# Antibody Fv design against a Borreliaceae cytosolic protein

Target, a cytosolic protein from Borreliaceae (residues unprefixed): MKEYYSLDLIFFSFNDNLIDRGILEYSTEPNIMAKASTEDRNFPIPSFRDPRTVVHIFDLEVSKGSFDYKLLTKLSNEQFYGNLSKAQKLKRLVFNDQMGLKIISNSAFFAEIPTRKYSADNDTVKFTIHAINCDVEKAS

Starting Fv (heavy chain H: and light chain L:, each numbered sequentially): VH: QVQLVQSGAEVKKPGASVKVSCKAFGYTSTKDIIHWVRQAPGQGLEWVGWISPNFNFQKYAQKFQGRVTMTRDTSISTAYMELSRLRSDDTAVYYCARDDRTRPSNPIDVWGQGTMVTVSS VL: DIQMTQSPSSVSASVGDRVTIACRASQDIDDDVNWYQQRPGKAPQLLIYAADNLESGVPSRFSGSGSGTDFTLTINSLQPEDFATYYCQQALFSPPTFGGGTKLEIK

Every structure here, and every gain, loss or tie, is computed rather than measured.

## Candidate 1

The swaps H:R101->H, L:I29->Y and L:A91->I are predicted to impair binding severely. In the parent sequence, H:R101 lies against L18, forms a salt bridge with D20 and hydrogen-bonds through its backbone to R21. L:I29 only grazes K74, as L:A91 does F67. The candidate cannot be placed reliably, so its contacts are unknown, but a shorter, mostly neutral histidine is probably a poor partner for D20.

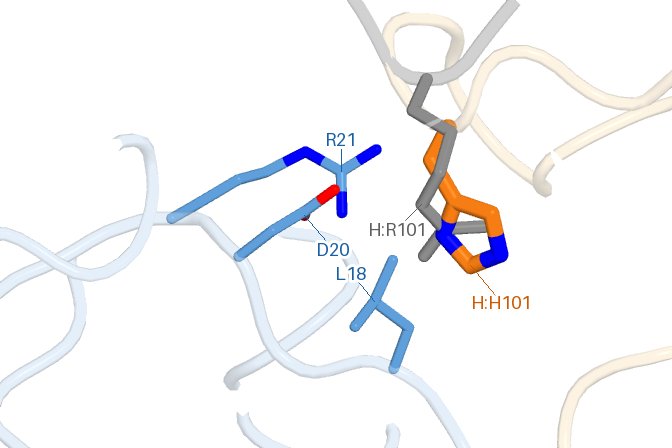
H:R101->H beside L18, D20 and R21, with the old side chain gray, the new one orange and target residues blue. Dashes in these pictures mark polar contacts in a single prediction; the discussion ignores those that don't recur across predictions.

## Candidate 2

With H:F55->T and H:R101->S, predicted binding is much weaker. No dependable arrangement of the complex emerges. Threonine removes the ring that covers I10, F11, N96 and Q98, while serine removes the charge facing D20. Either loss could account for the drop.

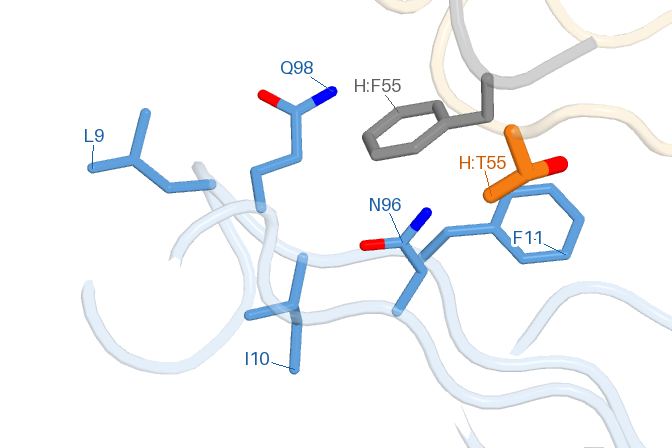
H:F55->T, laid onto the parent sequence's pose, with L9, I10, F11, N96 and Q98.

## Candidate 3

Combining H:K31->M, H:F55->Y and L:I29->Q comes out far behind in the prediction. Its placement is uncertain. Methionine cannot reproduce the lysine side chain's hydrogen bond to the L7 backbone, and tyrosine may force a hydroxyl into the partly nonpolar patch around I10 and F11. L:I29 hardly meets the target but might support its own loop.

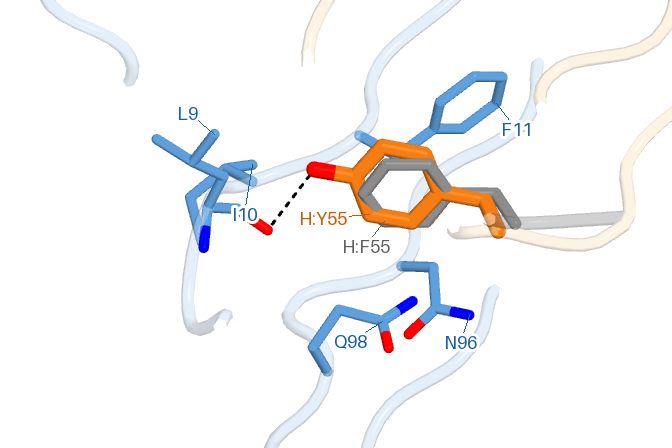
H:F55->Y with L9, I10, F11, N96 and Q98.

## Candidate 4

H:K31->R and H:S52->H are predicted to improve binding, and both enter the parent sequence. H:K31 hydrogen-bonds to the L7 backbone and touches D8 and D20; arginine instead bonds to the D20 backbone and rests against L7 and D20. H:H52 keeps the serine's contact with F11, plausibly offering that ring more surface. Nearby, H:R101 settles against D20, while H:R103 loses its backbone hydrogen bond to R21. Neither swap can be credited alone.

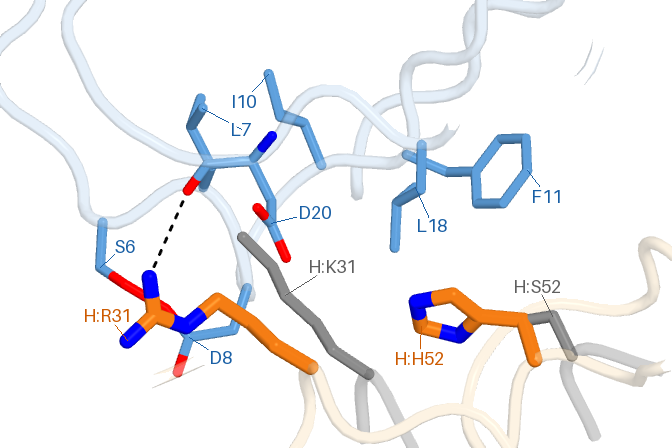
H:K31->R and H:S52->H with target residues including L7, D8, F11 and D20.

## Candidate 5

The pair H:R101->N and L:D28->E makes predicted binding far weaker. The model finds no trustworthy fit. Glutamate retains the charge with which L:D28 pairs with K74, whereas asparagine lacks both the charge and the reach that H:R101 uses at D20 and L18. The heavy-chain swap is therefore the likelier cause.

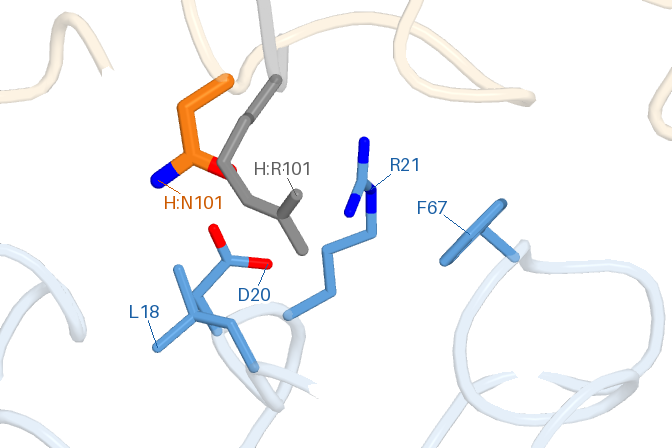
H:R101->N, superimposed on the parent sequence's pose, with L18, D20, R21 and F67.

## Candidate 6

H:R103->L with L:S94->I comes out behind in the prediction. L:S94 hydrogen-bonds to the D16 backbone and, through its own backbone, to N17; isoleucine touches N17 but makes neither bond. H:L103 gains a backbone hydrogen bond to R21 and H:F57 reaches S13, yet CDR-H2 loses contacts with I10, F11 and N96. A small hydroxyl side chain seems better suited to the loop at D16.

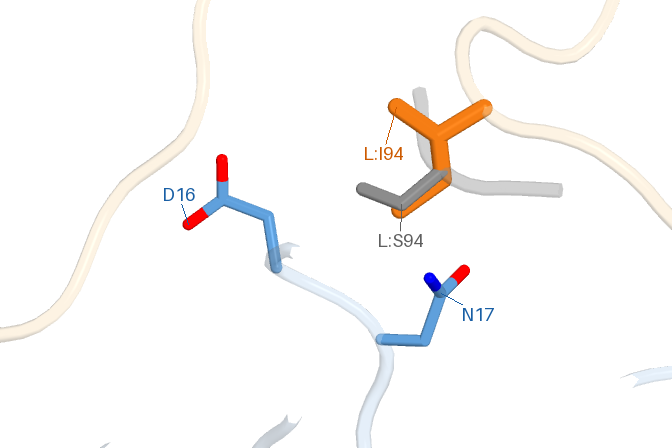
L:S94->I next to D16 and N17.

## Candidate 7

The reversion H:R31->K, together with L:D30->Q, is predicted to impair binding greatly. Lysine touches D8 and D20 without the arginine's hydrogen bond to the D20 backbone. Glutamine stays against K70 but gives up the salt bridge to K74, and L:L92 also loses touch with K74. Removing an acid beside these helical lysines is plausibly costly, although the reversion may contribute.

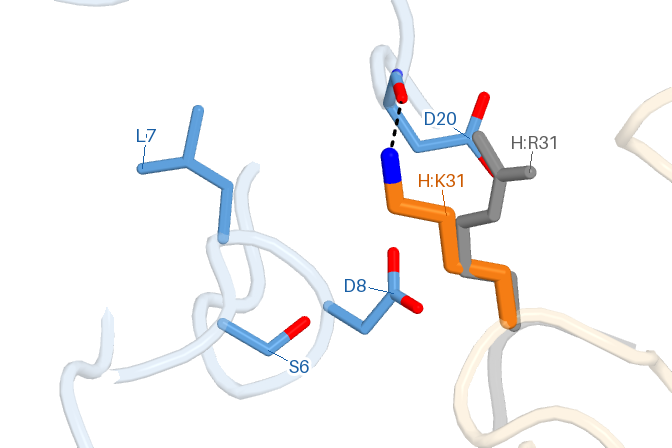
H:R31->K with S6, L7, D8 and D20.

## Candidate 8

After H:W50->V and L:S94->Y, predicted binding is much weaker. The new contacts cannot be read with confidence. Valine is probably too small to replace tryptophan against F11, and tyrosine may be too bulky for the spot where serine bonds to D16 and N17.

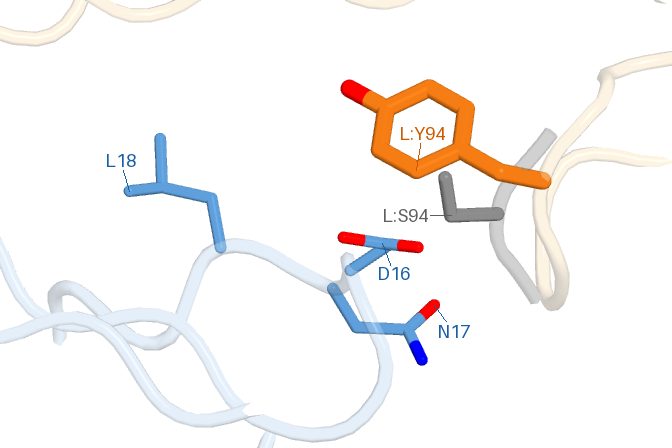
L:S94->Y alongside D16, N17 and L18.

## Candidate 9

H:N54->G, H:S105->H and L:D32->E come out ahead in the prediction and are carried forward. L:E32 preserves the aspartate's contact with F67 and salt bridge to K70. H:H105 brushes K70 as well as F67, and H:54 has no lasting target contact before or after. Elsewhere, L:D30 gains a salt bridge to K70 and H:R103 regains its backbone bond to R21, while H:R101 and H:N106 lose close packing with D20 and F67, respectively. The benefit may come from loop adjustments, since the swapped residues' own contacts explain little.

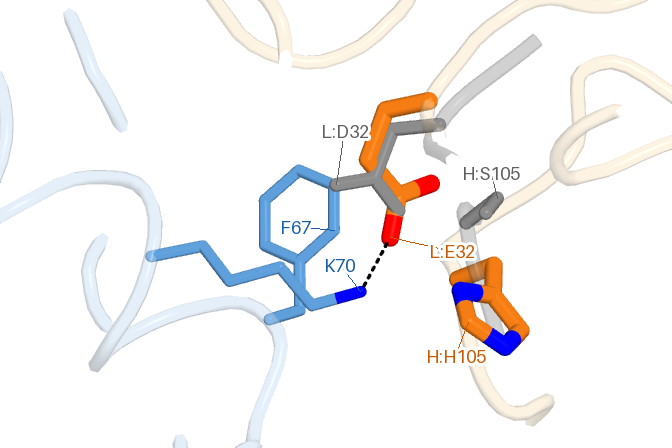
L:D32->E and H:S105->H with F67 and K70.

## Candidate 10

The set H:I33->L, H:P53->L, H:F57->E and H:D99->E gives stronger predicted binding and becomes the parent sequence. H:F57 lies against F11, V94, N96 and K102. Glutamate leaves V94 but keeps F11, hydrogen-bonds to N96 and forms a salt bridge with K102, which suggests that this strand surface welcomes a polar partner. H:L33 still meets L18, and neither H:53 nor H:99 engages the target steadily in either form. H:F55 also gains contact with Q98, and L:E32 packs closer to K70. H:E57 offers the clearest explanation, though it is not tested alone.

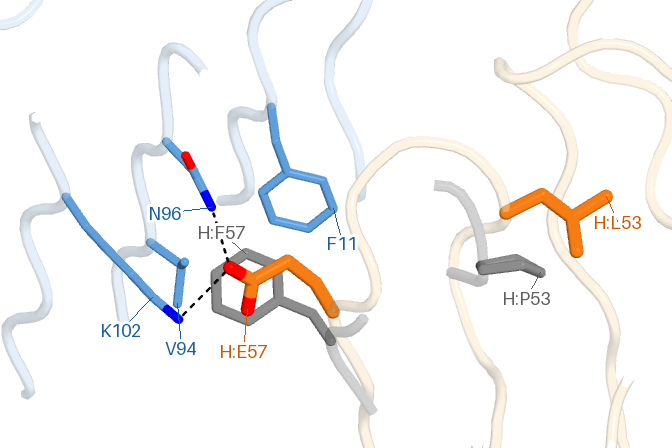
H:F57->E and H:P53->L with F11, V94, N96 and K102.

## Candidate 11

H:R31->Y and L:E32->V are predicted to impair binding. In the parent sequence, H:R31 now forms a salt bridge with D20, albeit near the positive R21; tyrosine holds no stable contact. Valine keeps the glutamate's contact with F67 but loses K70 altogether. Each swap removes a charge pair, which probably explains the decline.

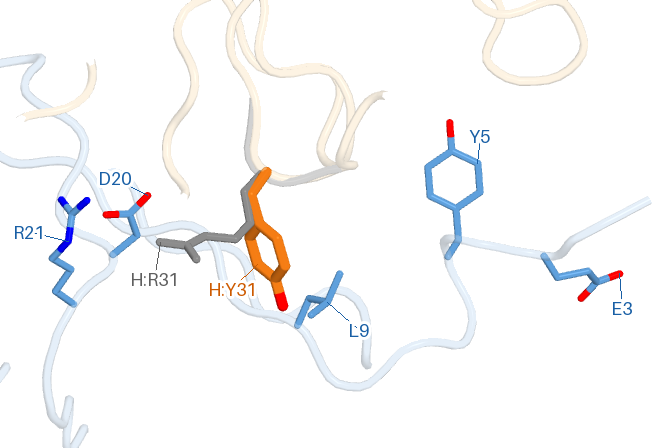
H:R31->Y with E3, Y5, L9, D20 and R21.

## Candidate 12

With H:T30->S, H:T102->D and H:P107->I, predicted binding is essentially unchanged, and the parent sequence stays. H:S30 newly skims Y4 and L9, H:D102 drops a faint contact with R21, and H:107 remains unengaged. H:H105 gains a backbone bond to R21 as H:R101 loses its own, H:N106 returns to F67, and H:R31 no longer sits close to R21. These peripheral changes appear to balance out.

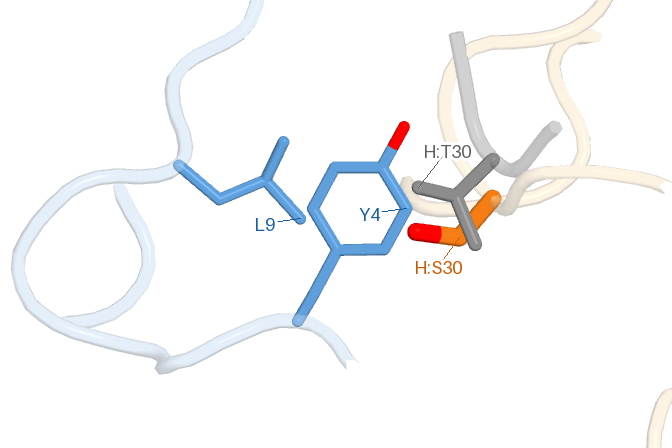
H:T30->S near Y4 and L9.

## Candidate 13

The combination H:T30->V, H:L33->W and L:L92->Q comes out far behind in the prediction. It yields no reliable binding geometry. L:L92 normally nestles among F67, K70, L71 and K74, a helical surface where polar glutamine probably fits poorly. Tryptophan may also crowd the place where H:L33 meets L18, while H:T30 has no steady contact to lose.

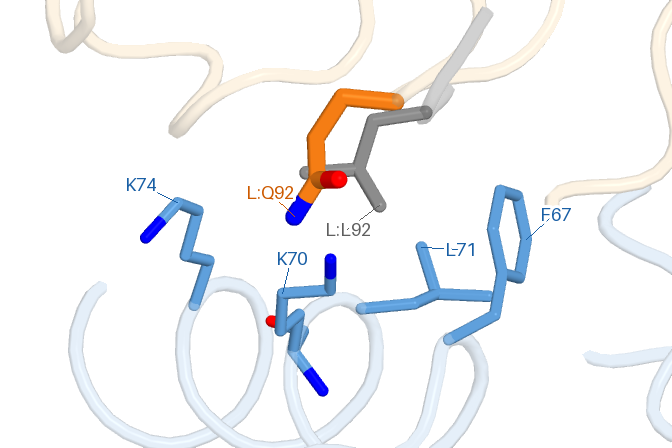
L:L92->Q, overlaid on the parent sequence's pose, with F67, K70, L71 and K74.

## Candidate 14

H:L33->Y and H:E57->R leave predicted binding far weaker. Tyrosine still touches L18. Arginine lies against F11 and V94, but loses the hydrogen bond to N96 and replaces the K102 salt bridge with a close approach of like charges. H:W50 also parts from F11, and H:H52 from L18. Repulsion is a likely cause, perhaps compounded by the larger ring at H:33.

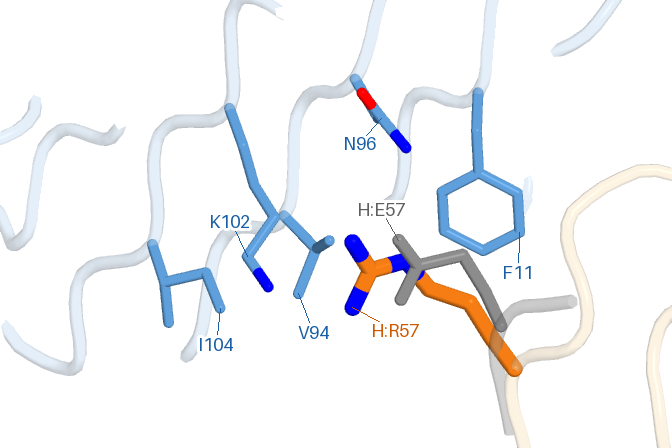
H:E57->R with F11, V94, N96, K102 and I104.

## What the target favors

Candidate 10 is the best design overall, with predicted binding far stronger than at the start and a confidently modelled interface. It carries H:K31->R, H:I33->L, H:S52->H, H:P53->L, H:N54->G, H:F57->E, H:D99->E, H:S105->H and L:D32->E.

Final sequence: VH: QVQLVQSGAEVKKPGASVKVSCKAFGYTSTRDLIHWVRQAPGQGLEWVGWIHLGFNEQKYAQKFQGRVTMTRDTSISTAYMELSRLRSDDTAVYYCAREDRTRPHNPIDVWGQGTMVTVSS VL: DIQMTQSPSSVSASVGDRVTIACRASQDIDDEVNWYQQRPGKAPQLLIYAADNLESGVPSRFSGSGSGTDFTLTINSLQPEDFATYYCQQALFSPPTFGGGTKLEIK

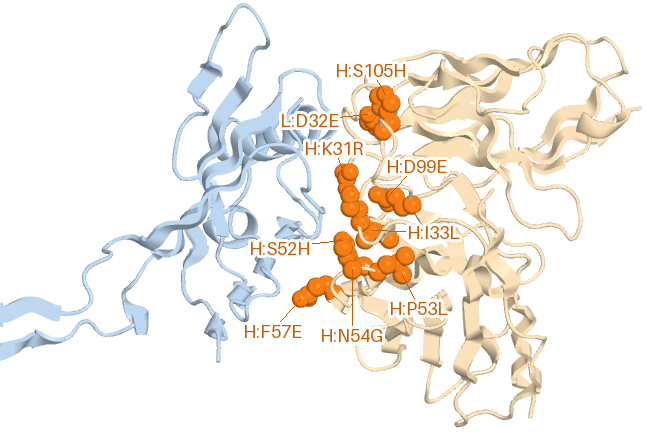
The final complex, with the target pale blue, the binder pale orange and side chains that differ from the start as orange spheres.

Because the swaps always come in groups, preferences at single positions are inferences. Along the target's strands, the predictions favor rings at H:W50, H:H52 and H:F55 around F11, with an acid at H:57 for N96 and K102. On the loop from D16 to R21, they favor arginines at H:31 and H:101 facing D20, a medium aliphatic residue at H:33 against L18, and a small hydrogen-bonding serine at L:94. H:K59, never varied, pairs with D16.

On the helix, the favored pattern is a nonpolar center with an acidic rim. L:L92 and L:F93 together cover F67, L71 and L75, while L:D28, L:D30, L:D31 and L:E32 face K70 and K74.

The predictions argue against replacing H:R101 or H:F55, shrinking H:W50, neutralizing L:30 or L:32, adding bulk at H:33 or L:94, making L:92 polar, or setting a positive charge beside K102.